The target was a quercetin dioxygenase-like cupin family protein.

Target sequence: MHIIRSGSQPSRKGPDSWFTGDVRIDAPFQATEPAKVGGATVTFEPGARTAWHTHPLGQTLIVTQGRGWLQEWGNAPQALNQGDIAWIPPGVKHWHGACSDTAMVHIAIAEAENGSPVTWLEKVTDEQYPAS

Starting nanobody, numbered sequentially along its chain: AVQLQASGGGFVQPGGSLRLSCAASGFSVRIYFMGWFRQAPGKEREFVSAINGGSGNTYYADSVKGRFTISRDNSKNTVYLQMNSLRAEDTATYYCAADILWYTYDDKDYEYWGQGTQVTVSS

All structures and outcomes were computed rather than measured, with each effect judged from a predicted interface.

Applied to the starting design in round 1, S55→D with E111→Q was predicted to disfavor binding. In the nanobody, S55 of CDR2 had only grazed target Q30, A31 and T32, while E111 of CDR3 had rested against target R12. Removing a negative charge beside that arginine may have hurt, but the variant could not be placed reliably, and it was dropped.

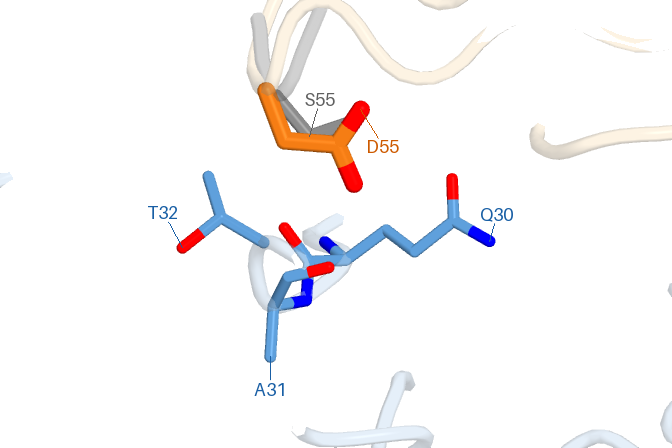
S55→D overlaid on the earlier pose near target Q30, A31 and T32, with the old side chain gray, the new one orange and target residues blue. The close-ups each come from a single predicted structure, whose polar contacts are dashed; the text follows the consensus of the predictions, so the two can differ.

In round 2, the variant with R30→S, W102→F and Y105→K behaved in the model as a compromised binder. Of these nanobody residues, only W102 had made steady contact, lying against target W18 and P117. The new pose was uncertain, and no single mutation could be blamed.

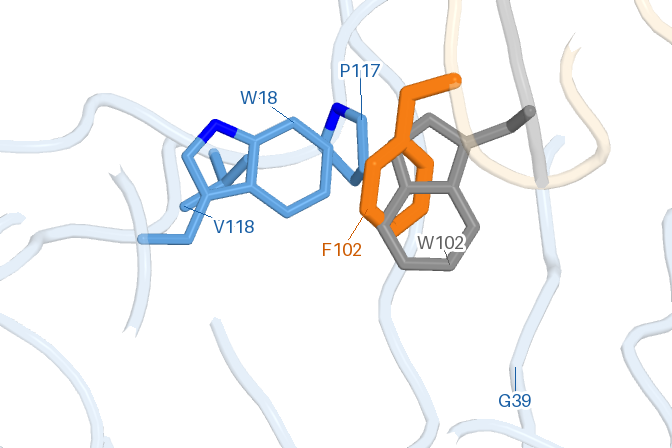
W102→F beside target W18, G39, P117 and V118.

Per the model, round 3's N57→M, I100→L and D109→T probably lowered affinity. Nanobody N57 had hydrogen-bonded to the backbone of target A31 and E33, I100 had touched target R12 and P28, and D109 had hydrogen-bonded to target R12, S17 and W18. Without a dependable pose, it was unclear which contacts survived.

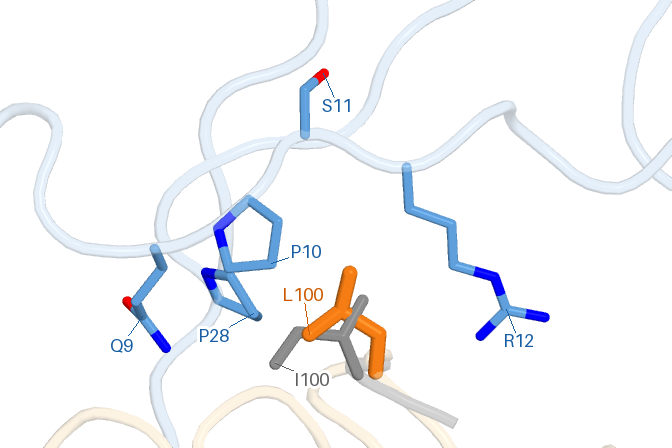
I100→L near target Q9, P10, R12 and P28.

Round 4 assessed L101→Y with W102→V, and predicted binding was far weaker than that of the best design so far. Nanobody L101 had nestled among target R12, P15, W18 and I25. Tyrosine may have crowded that site while valine covered less surface next door, though no trustworthy structure emerged to show it.

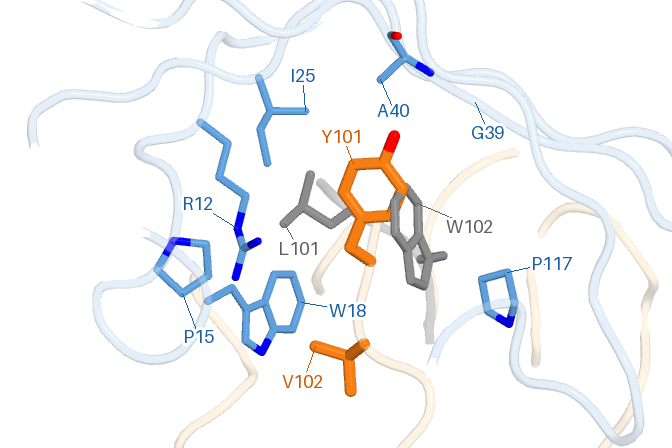
L101→Y and W102→V among target R12, P15, W18, I25 and P117.

Applied together in round 5, S55→T, N57→S and W102→A strongly disfavored binding in the model, which settled on no clear pose. Alanine probably could not replace the tryptophan's packing against target W18 and P117, but the CDR2 mutations may also have contributed. The starting design remained the best so far.

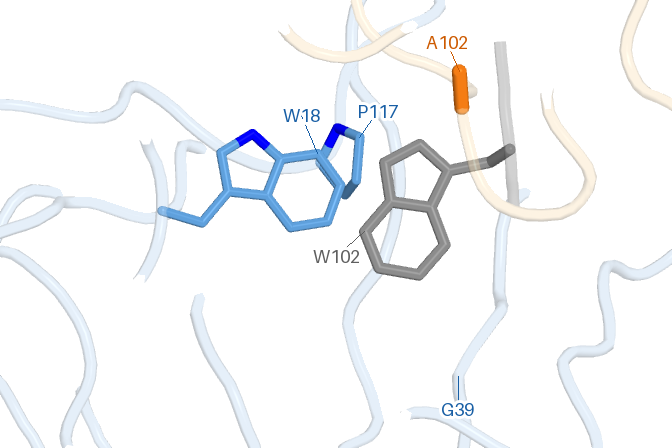
W102→A near target W18, G39 and P117.

In round 6, variant D109→M behaved as an improved binder in the prediction and was carried forward. Methionine kept this CDR3 position's backbone hydrogen bond to target R12 and its packing against W18, gave up the hydrogen bonds to target S17 and W18, and reached target P15.

The loop's other contacts shifted too. Nanobody Y103 met target V118, and T104 and Y105 hydrogen-bonded to the target backbone at G115 and N114, respectively, while nanobody L101 lost touch with P15 and W18. The gain may have come from this rearrangement as much as from methionine's nonpolar packing.

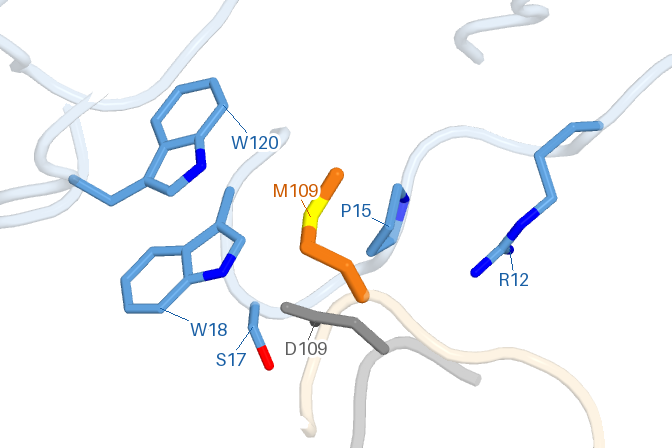
D109→M beside target R12, P15, S17 and W18.

Per the model, round 7's W102→F, T104→L and M109→D probably boosted affinity further, and all were kept. Nanobody W102 had by then lain against target Q30, G38 and P117, whereas F102 met P28, F29 and Q30. L104 traded threonine's hydrogen bond to the target G115 backbone for packing against target W18, a natural partner for leucine.

The restored D109 regained its bonds to target S17 and W18. Nanobody L101 returned to P15 and W18, and S55 bonded to target Q30, although contacts with target V118 and N114 were lost. Since aspartate had fared worse than methionine before, the benefit plausibly involved F102, L104 or both.

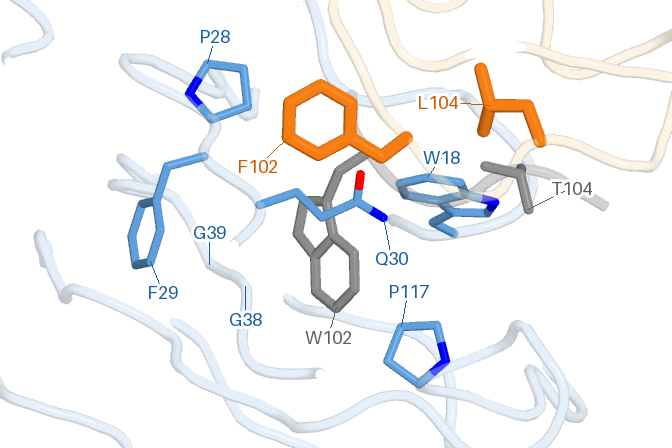
W102→F and T104→L near target W18, P28, F29, Q30 and P117.

Round 8 assessed N52→S, S55→H and E111→Y, whose modelled binding was far weaker than that of the round 7 design. Nanobody S52 made no steady contact, and H55 lay against target T32 and E33. Both positions lost their hydrogen bonds to target Q30, as did nanobody Y59. Y111 still touched target R12 but, being uncharged, lacked the salt bridge that E111 had by then formed. Either set of polar losses could explain the decline.

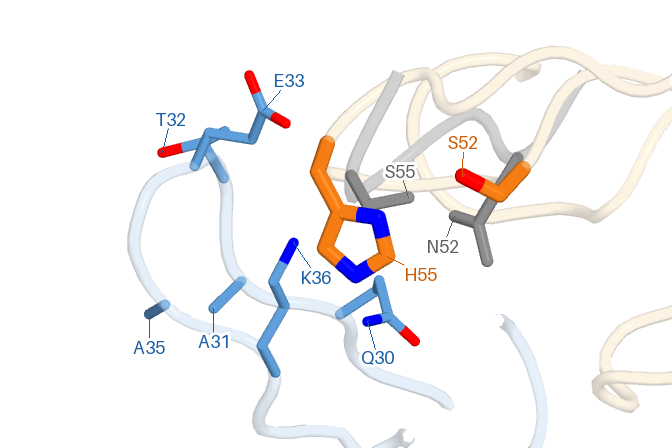
S55→H and N52→S near target Q30, T32 and E33, with the old binder overlaid on the new pose.

Applied to the best design so far in round 9, D99→Y, L101→F and Y103→W were predicted to disfavor binding heavily. Nanobody D99 had formed a salt bridge with target R12, and Y103 had hydrogen-bonded to target Q30 while touching A112, G115 and P117. Lost charge and added bulk were both plausible causes, but the variant's placement was unresolved.

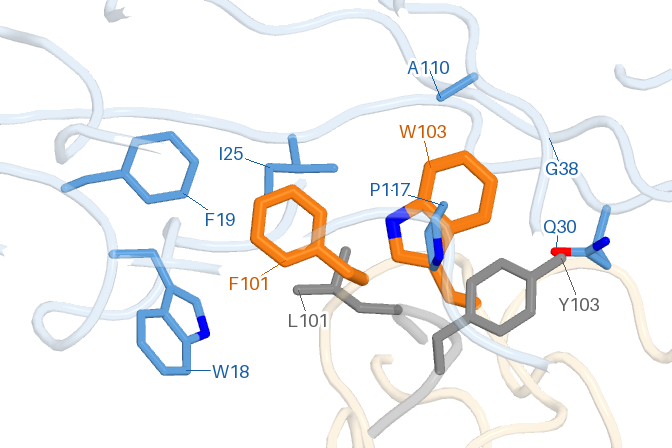
Y103→W and L101→F among target W18, I25, Q30 and P117.

In round 10, the variant with Y59→K and D109→N behaved as a severely compromised binder in the model, with no reliable pose. Nanobody Y59 had bonded to target Q30 and touched G115. Lysine removed that aromatic ring, and neutral asparagine may have been a poorer hydrogen-bond partner for the target helix bearing S17 and W18. Yet round 6 had shown that position 109 did not always need a charge.

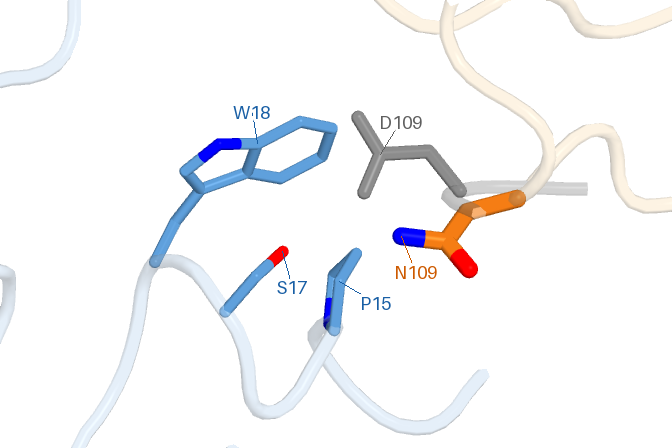
D109→N beside target P15, S17 and W18.

Per the model, round 11's N57→L and L101→V probably lowered affinity sharply. Leucine's side chain could not reproduce nanobody N57's hydrogen bonds to target Q30 and the A31 backbone, and valine may have been too short to span target R12, P15, W18 and I25. The new contacts were too uncertain to read.

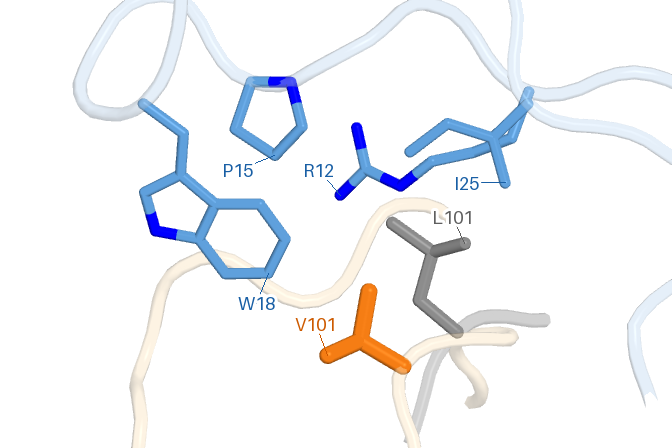
L101→V among target R12, P15, W18 and I25.

Round 12 assessed N57→Y, L101→W and F102→V, and computed binding fell far below that of the best design so far. No convincing pose emerged. Tryptophan may have overfilled the leucine's site, while valine offered less surface to target P28, F29 and Q30. Larger and smaller replacements for nanobody L101 had both fared badly, though always alongside other mutations.

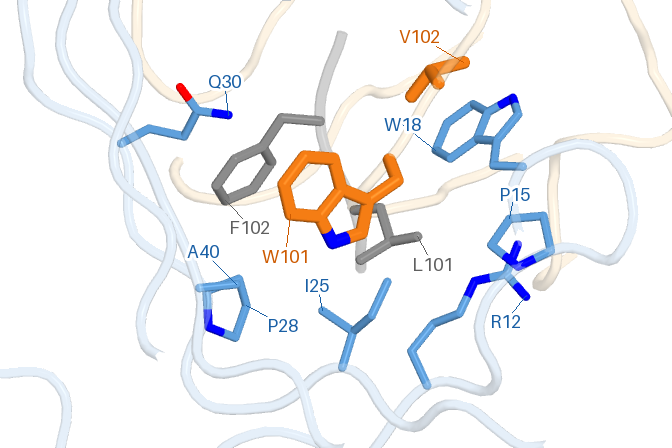
L101→W and F102→V near target R12, W18, I25, P28 and Q30.

Applied in round 13, D99→I with E111→M greatly disfavored predicted binding. Both nanobody acids had formed salt bridges with target R12. The variant could not be positioned with confidence, but nonpolar replacements would presumably have left the arginine without its charge partners.

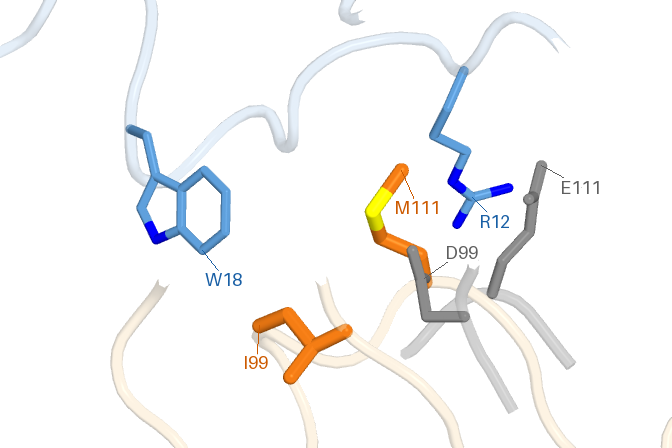
E111→M and D99→I beside target R12 and W18.

In round 14, the variant with Y103→N, Y105→Q and E111→N behaved as a much poorer binder in the prediction. The nanobody tyrosines had lain along the target loop around G115, with Y105 bonding to its backbone. Smaller amides probably sacrificed ring packing as well as the E111 salt bridge to target R12, although the resulting geometry was unclear.

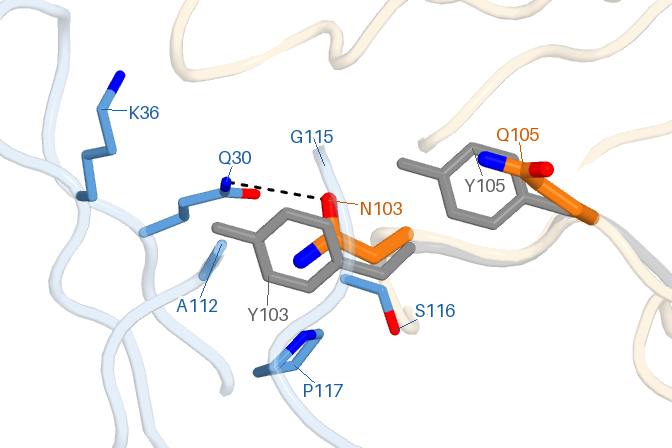
Y103→N and Y105→Q near target Q30, A112, G115 and P117.

Per the model, round 15's F102→S and Y103→R probably cut affinity steeply. Nanobody S102 merely brushed target Q30, where phenylalanine had covered P28, F29 and Q30. R103 still touched target Q30, A112 and P117 and gained a bond to the K36 backbone, but it lost the G115 contact, and neither it nor nanobody S55 bonded to Q30. The new bond apparently could not make up for these losses.

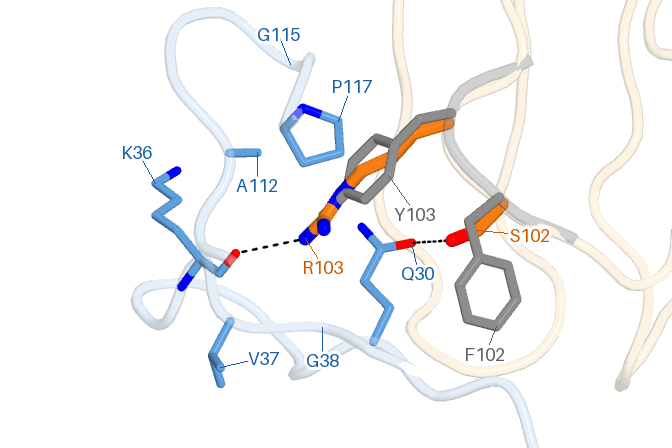
Y103→R and F102→S near target Q30, K36, A112 and P117.

Round 16 assessed R30→S with N57→S, and predicted binding was stronger than that of the round 7 design, so both were kept. Position 30 in CDR1 made no steady contact before or after. Nanobody S57 hydrogen-bonded to target E33 in place of Q30 and A31, and I100 gained contact with target Q9. Meanwhile, nanobody N52 and S55 lost their bonds to Q30, so the contacts did not clearly explain the gain. Each mutation had appeared in a losing combination, in round 2 or 5, a reminder that a group's outcome does not settle each member's worth.

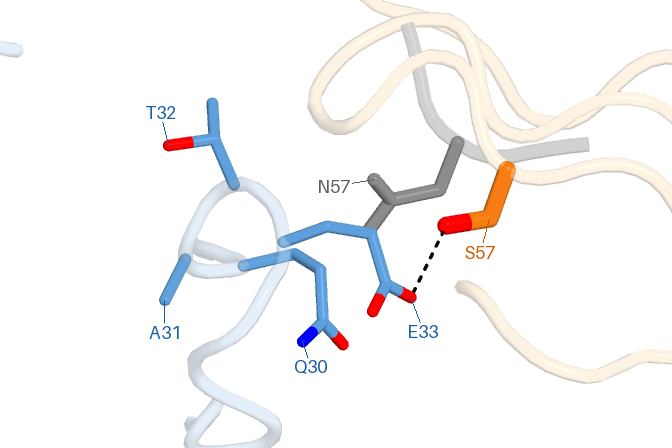
N57→S beside target Q30, A31, T32 and E33.

The round 16 design was the best overall, differing from the start by R30→S, N57→S, W102→F and T104→L. It was predicted to bind far better than the start, and its interface was modelled with confidence.

Final nanobody: AVQLQASGGGFVQPGGSLRLSCAASGFSVSIYFMGWFRQAPGKEREFVSAINGGSGSTYYADSVKGRFTISRDNSKNTVYLQMNSLRAEDTATYYCAADILFYLYDDKDYEYWGQGTQVTVSS

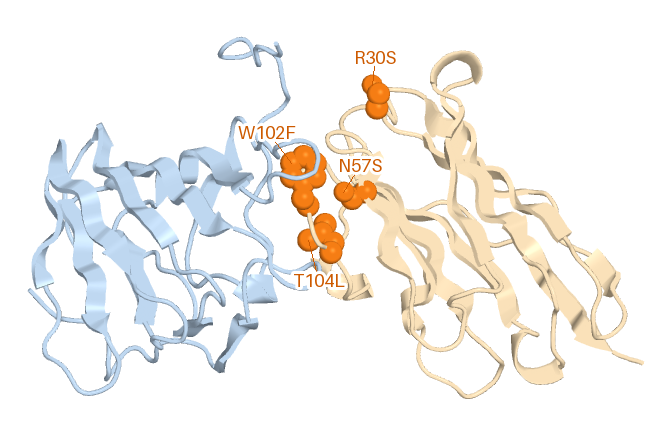
The whole final complex, with the target pale blue, the binder pale orange and side chains that differ from the start as orange spheres.

The predictions favored an interface carried mainly by CDR3. Acidic D99 and E111 paired with target R12, while aliphatic I100, L101 and L104 covered the target surface around R12, P15, W18, I25 and P28. Aromatic F102 suited the target's P28 to Q30 stretch, and Y103 and Y105 combined packing with hydrogen bonds around target Q30 and G115. Nanobody D109 bonded to target S17 and W18, although methionine had served better in the starting loop. In CDR2, small polar S57 reached target E33, and Y59 rested against target G115.

The predictions disfavored combinations that neutralized the acids beside target R12, resized nanobody L101, put a small residue at 102, replaced the tyrosines at 103 and 105, or placed a bulky hydrophobic side chain at 57. Because those mutations were tried in groups, each individual preference remained an inference.